The target was CFA/I fimbrial subunit B from Enterobacteriaceae.

Target sequence: MKFKKTIGAMALTTMFVAVSASAVEKNITVTASVDPVIDLLQADGNALPSAVKLAYSPASKTFESYRVMTQVHTNDATKKVIVKLADTPQLTDVLNSTVQMPISVSWGGQVLSTTAKEFEAAALGYSASGVNGVSSSQELVISAAPKTAGTAPTAGNYSGVVSLVMTLGS

Starting minibinder sequence: SDYYYKEDEKDGILNVYVEKDEDGYVEMVHFLYIKKDENGNPISISIIPFWIPPDEKVKPEELKDYYDFDEIKEFLKNQ

All structures and outcomes described here were computed rather than measured.

The first candidate combined two binder mutations, Pro49 to Asn and Trp51 to Tyr, and its predicted affinity was severely compromised. In the starting design, Pro49 on the binder's fourth strand lay against target residues 102–104 and 143–145, while Trp51 covered the target's Gln90, Gln100, Met101, Pro102 and Lys147. The variant could not be placed reliably. More polar replacements may have suited these broad packing surfaces poorly, and the starting design remained the working design.

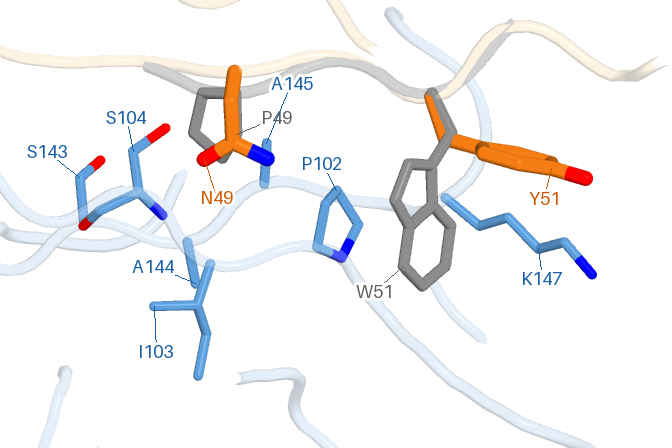
Pro49 to Asn and Trp51 to Tyr, overlaid on the earlier pose near target Pro102, Ser104, Ala145 and Lys147, with old side chains gray, new ones orange and target residues blue. Each close-up shows one of several predicted models, with close polar atoms joined by dashes; a bond that most other predictions lack is treated as absent in the text.

In silico, Pro49 to Val with Phe75 to Lys lowered affinity sharply, and no dependable binding mode emerged. Valine kept position 49 nonpolar but lacked proline's compact ring and backbone restraint. Lysine put a charge on the second helix, where Phe75 had rested on the target's Thr62. Either mutation could have been responsible, and neither was kept.

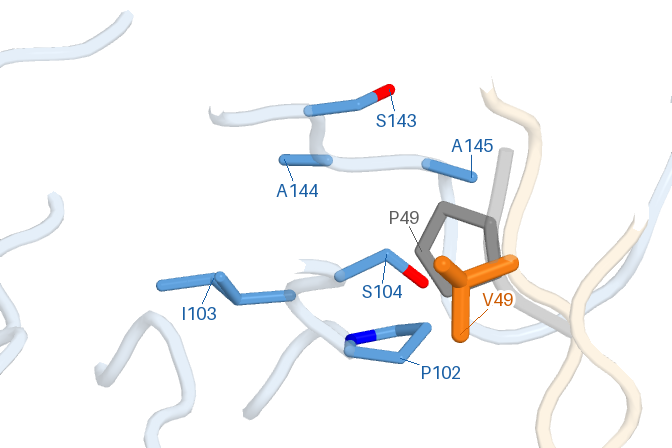
Pro49 to Val, overlaid on the earlier pose beside target residues 102–104 and 143–145.

The variant carrying Tyr4 to Asp and Ser44 to Asp gained predicted affinity. Position 4, on the first strand, had no lasting target contact in either form. On the fourth strand, Ser44 had only grazed the target's Glu139, whereas Asp44 formed a salt bridge with the target's Arg67, at the price of lying near the like-charged Glu139. The binder's Tyr17 also replaced Ser1 as a hydrogen-bond partner of target Ser113. The salt bridge was a plausible contributor, though its effect was not isolated. This candidate became the working design.

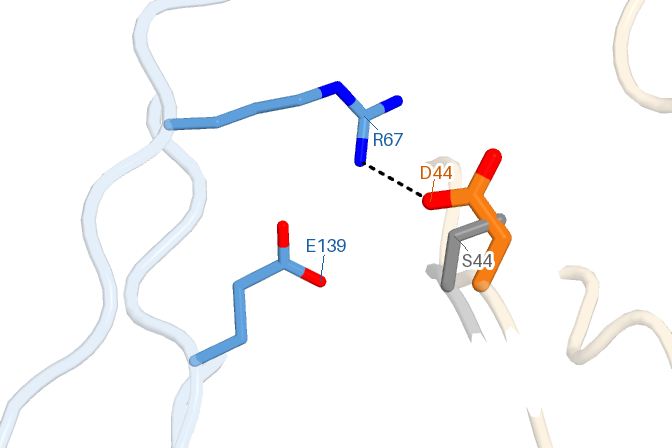
Ser44 to Asp, with target Arg67 and Glu139.

With His30 to Thr and Asp44 to Tyr, the binder was predicted to bind more weakly than the working design. His30, on the third strand, had hydrogen-bonded to the target's Ser104 and leaned on both Ser104 and Val111; the shorter threonine kept only Val111. Tyr44 merely brushed target Arg67, which lost both the salt bridge and a hydrogen bond from the binder's Ser46. Polar contacts had thus disappeared at two sites, and the pair was dropped.

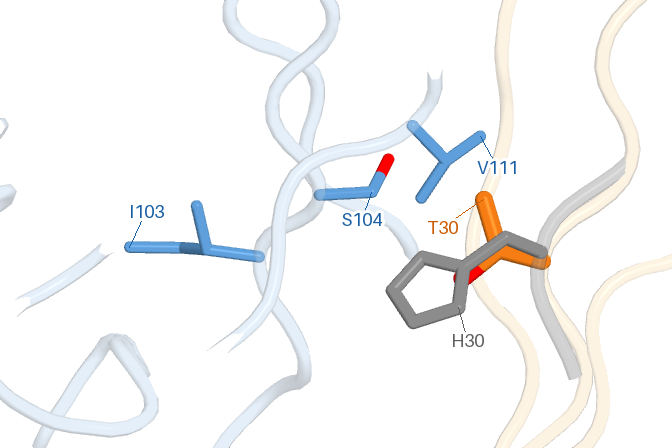
His30 to Thr, with target Ile103, Ser104 and Val111.

For Ile45 to Ser, modelled affinity improved over the working design. Ile45, on the fourth strand, had engaged the target only through a backbone hydrogen bond to Arg67. Serine kept that bond and added both backbone and side-chain hydrogen bonds to the target's Glu139. A small hydroxyl group probably suited this charged neighborhood better than a hydrocarbon. The binder's Asp44 no longer crowded Glu139, and its Leu32 and Ile34 settled against the target loop at Gln110 and Gly109. Ser45 was carried forward.

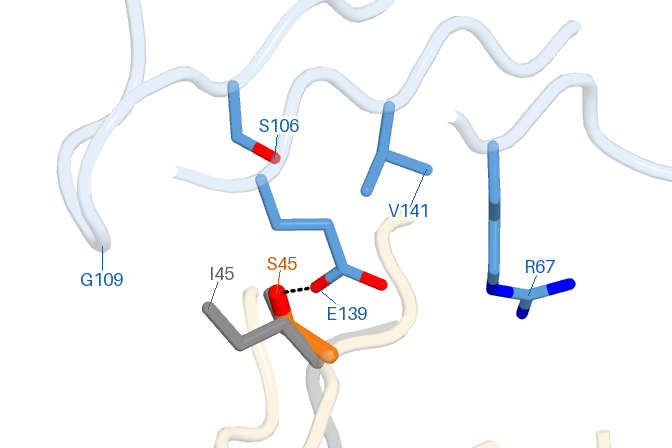
Ile45 to Ser, with target Arg67, Ser106, Glu139 and Val141.

Introducing His30 to Tyr greatly lowered predicted affinity and left the binder's placement uncertain. Tyrosine is aromatic and can form hydrogen bonds, but its polar group sits much farther from the backbone than histidine's. It may have been too long to fit against the target's Val111 while bonding to Ser104. The working design kept histidine.

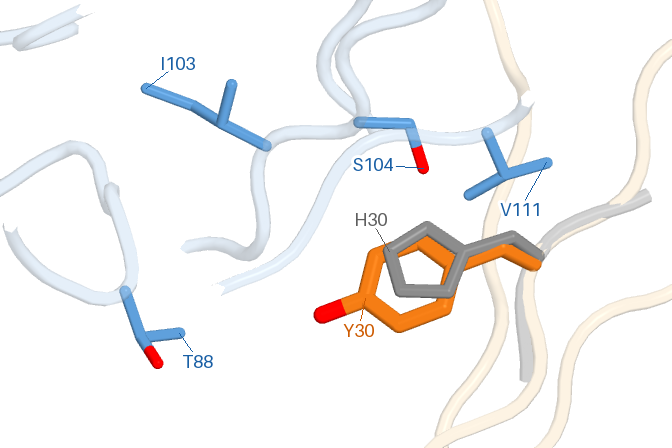
His30 to Tyr, overlaid on the earlier pose near target Thr88, Ser104 and Val111.

With Ser46 to Tyr, predicted affinity was compromised. On the fourth strand, the serine's hydrogen bond to the target's Arg67 gave way to packing by the tyrosine ring, and the binder's Asp44 again lay close to target Glu139. Aromatic rings often pair well with arginine, but here the short polar link appeared to be worth more. Ser46 stayed.

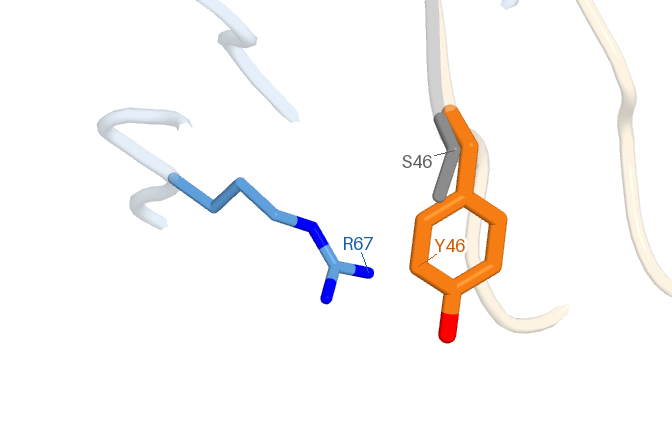
Ser46 to Tyr, with target Arg67.

In silico, Ile47 to Ala together with Phe50 to Ile lowered affinity. Both positions lay on the fourth strand. Ala47 preserved the backbone hydrogen bond to the target's Ser143 but gave up isoleucine's packing against Ser104, Val111 and Val141. Ile50 did not maintain the phenyl ring's contact with target Ala149. Lost nonpolar contact was the likely cost, although it could not be apportioned between the two sites, and both mutations were set aside.

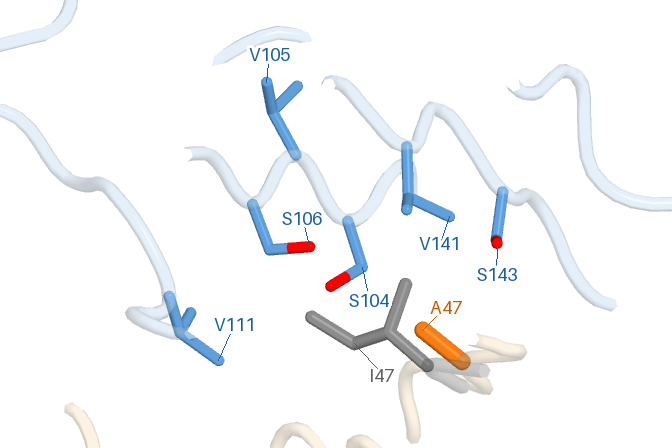
Ile47 to Ala, with target Ser104, Val111, Val141 and Ser143.

The His30 to Asp variant lost much of its predicted affinity and was not retained. Aspartate still touched the target's Val111 but neither bonded to nor lay against Ser104, and it brought a negative charge beside a nonpolar side chain. Together with the threonine and tyrosine variants, this suggested that the site needed histidine's particular reach and shape, and that polarity alone was not enough.

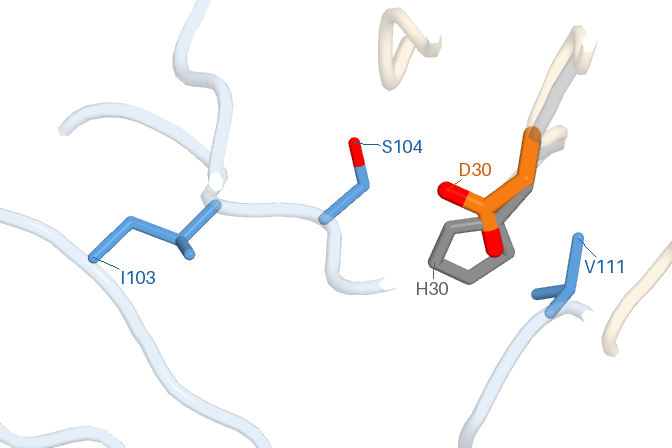
His30 to Asp, with target Ile103, Ser104 and Val111.

A candidate pairing His30 to Thr with Pro49 to Ser was predicted to bind far more weakly than the working design. No trustworthy pose was obtained. Both original residues had contacted the target's Ser104, so the mutations may have undermined the same patch, removing histidine's hydrogen bond along with proline's fit against the neighboring strands. Both were discarded.

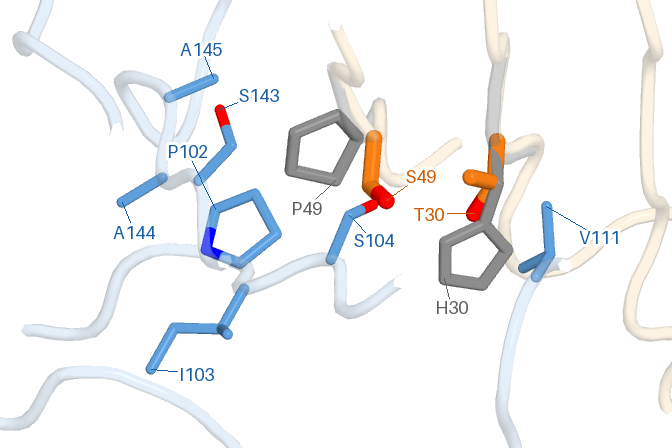
Pro49 to Ser and His30 to Thr, overlaid on the earlier pose near target Pro102, Ser104, Val111 and Ala145.

For Leu32 to Glu with Ser45 to Thr, computed affinity declined steeply, and the complex had no well-defined arrangement. Leu32, on the third strand, had nestled against the target's Ser106, Gln110 and Val111, where a carboxylate would probably be costly to bury. Threonine retained a hydroxyl, but its extra methyl group may have disturbed the bonding to target Glu139. The working design stood.

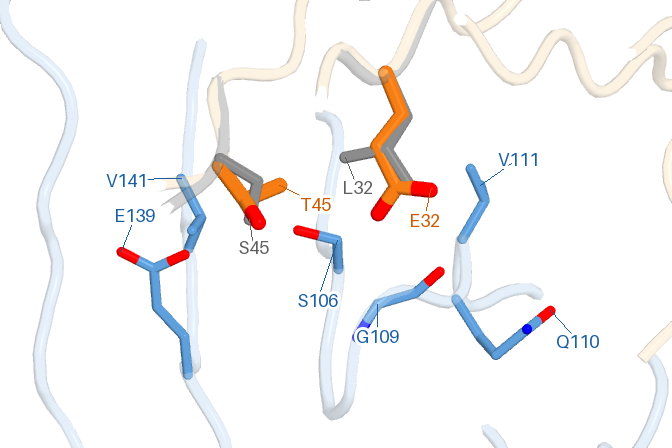
Ser45 to Thr and Leu32 to Glu, overlaid on the earlier pose near target Ser106, Gln110, Val111 and Glu139.

Introducing Gln79 to His left predicted affinity about the same. At the binder's C-terminus, glutamine had scarcely reached the target's Arg67, while the histidine variant made a backbone hydrogen bond to it. Elsewhere, the binder's Tyr17 stopped packing against target Ser113. A bond at a presumably mobile chain end may have counted for little, and the mutation was not adopted.

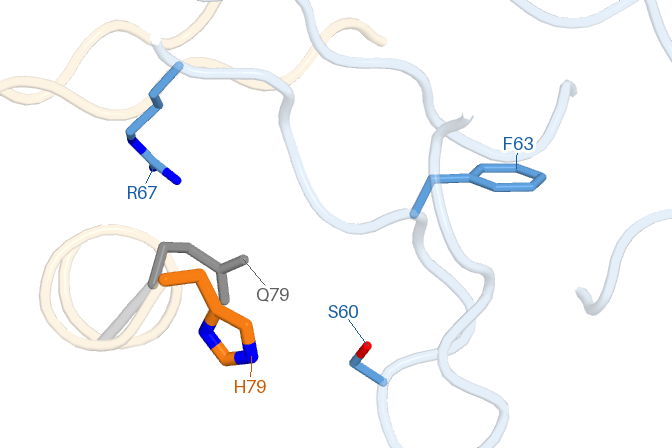
Gln79 to His, with target Ser60, Phe63 and Arg67.

With Asp44 to Asn and Ile48 to Pro, predicted affinity was severely compromised, and the binder found no convincing position. In the working design, Asp44 by now only skimmed the target's Glu139, whereas Ile48 lay against target Ala145 in the heart of the contacting fourth strand. Proline lacks an amide hydrogen and restricts the backbone, so it may have distorted that strand, though it was not tested alone. Neither mutation was kept.

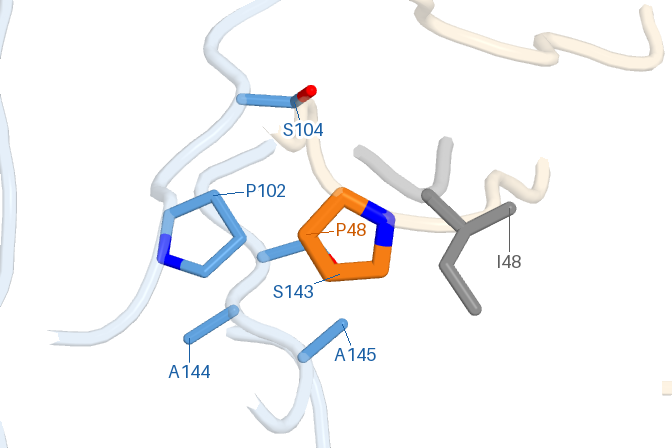
Ile48 to Pro, overlaid on the earlier pose near target Ser143, Ala144 and Ala145.

In silico, Ile47 to Leu did not appreciably alter affinity. Leucine preserved the backbone hydrogen bond to the target's Ser143 and the packing against Ser104 and Val141, and it traded Val111 for Val105, Ser106 and Ser143. The site seemed to accept either branched side chain of this size, and the wider spread of contacts brought no evident benefit. Isoleucine remained.

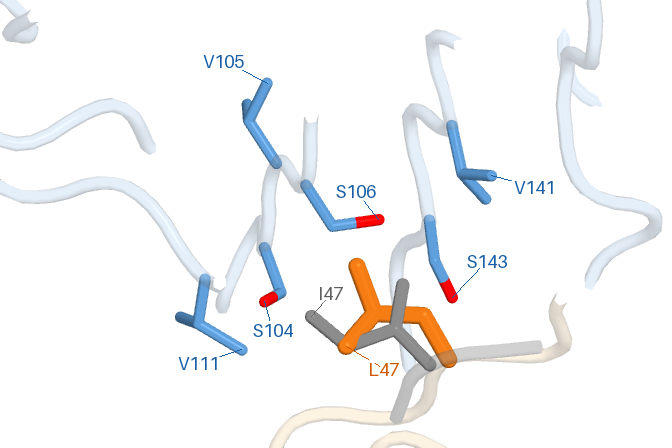
Ile47 to Leu, with target residues 104–106, Val111, Val141 and Ser143.

The variant with Asp44 to Pro and Ile47 to Met lost predicted affinity heavily and could not be positioned with confidence. Methionine is nonpolar, but longer and more flexible than isoleucine or leucine, and may have fitted less well between the target's Val111 and Val141. Proline could equally have strained the backbone just before the binder's hydrogen-bonding Ser45. The pair was rejected.

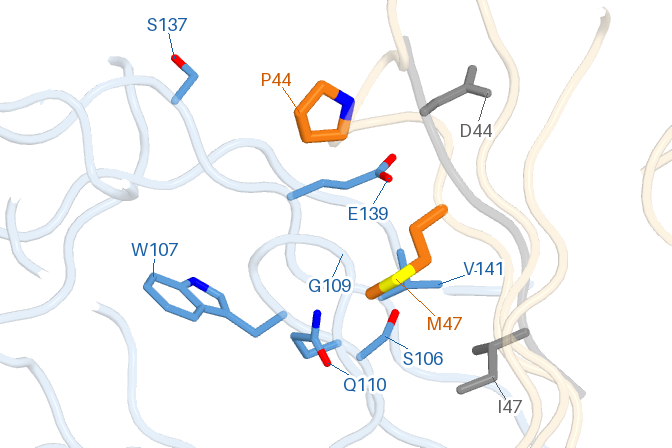
Ile47 to Met and Asp44 to Pro, overlaid on the earlier pose near target Ser106, Gly109, Glu139 and Val141.

With Lys6 to Glu and Glu61 to Asp, the binder was predicted to bind more strongly than the working design. Neither position 6 on the first strand nor position 61 on the first helix made a persistent target contact before or after, so the contacts did not explain the gain. An indirect effect on charge or folding was possible. Both mutations entered the working design.

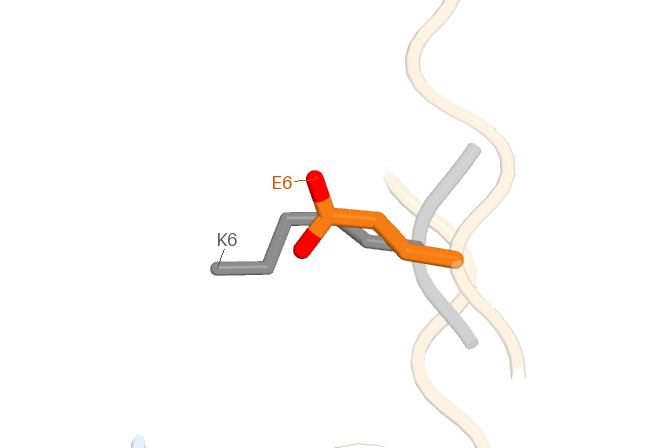
Lys6 to Glu, with no target residue close enough to be drawn.

For Asp44 to Pro with Ser45 to Thr, modelled affinity declined sharply, and the pair was not kept. Pro44 touched the target's Gly109. Thr45 retained the backbone hydrogen bond to target Arg67, but serine's bonds to Glu139 were gone. The binder also lost a salt bridge from Asp2 to target Lys117 and contacts from Tyr3 to target Gln110. Each mutation had appeared in an earlier unfavorable pair, but never alone, so the cause remained ambiguous.

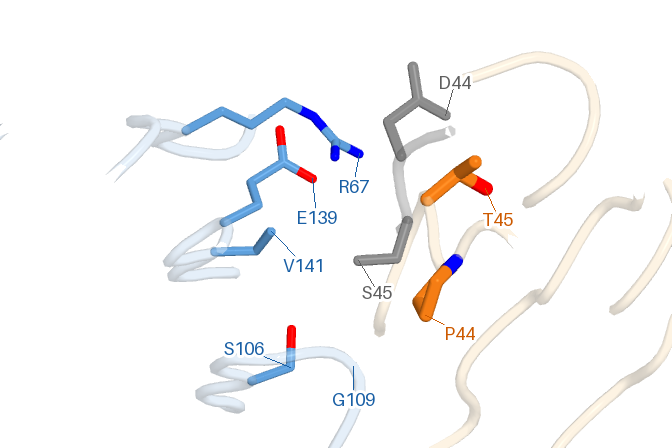
Ser45 to Thr and Asp44 to Pro, with target Arg67, Gly109, Glu139 and Val141.

The best design overall carried Tyr4 to Asp, Lys6 to Glu, Ser44 to Asp, Ile45 to Ser and Glu61 to Asp. It was predicted to bind far more strongly than the starting design, with a confidently modelled interface.

Final sequence: SDYDYEEDEKDGILNVYVEKDEDGYVEMVHFLYIKKDENGNPIDSSIIPFWIPPDEKVKPDELKDYYDFDEIKEFLKNQ

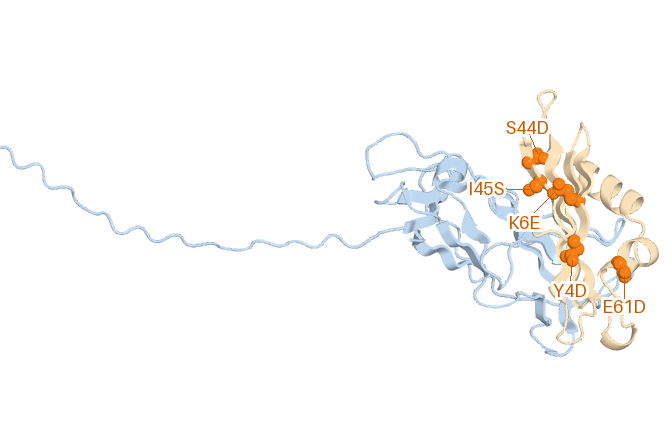
The whole final complex, with the target pale blue, the binder pale orange and side chains that differ from the start shown as orange spheres.

The predictions favored a binder whose fourth strand met the target with polar residues at one end and nonpolar ones at the other. Small hydroxyl side chains suited positions 45 and 46, with serines bonding to the target's Glu139 and Arg67. Position 47 accepted isoleucine or leucine against target Ser104 and Val141, its backbone bonded to Ser143. Ile48, Pro49, Phe50 and Trp51 then covered the target surface around Pro102, Ala145 and Ala149, although these were only mutated in pairs. Beside that strand, histidine was preferred at position 30 for target Ser104 and Val111, while the binder's Tyr3, Tyr17, Leu32 and Ile34 lined the target loop from Gly109 to Ser113. At the margins, the binder's Asp2 paired with target Lys117 and its Phe75 rested on target Thr62. Aspartate at position 44 came with a predicted gain, but its salt bridge did not persist.

The predictions most clearly disfavored replacing His30 with tyrosine or aspartate, or Ser46 with tyrosine. On the weaker evidence of paired mutations, they also argued against replacing Pro49, shrinking Ile47, placing a charge at position 32, and using threonine at position 45 or proline at position 44 or 48.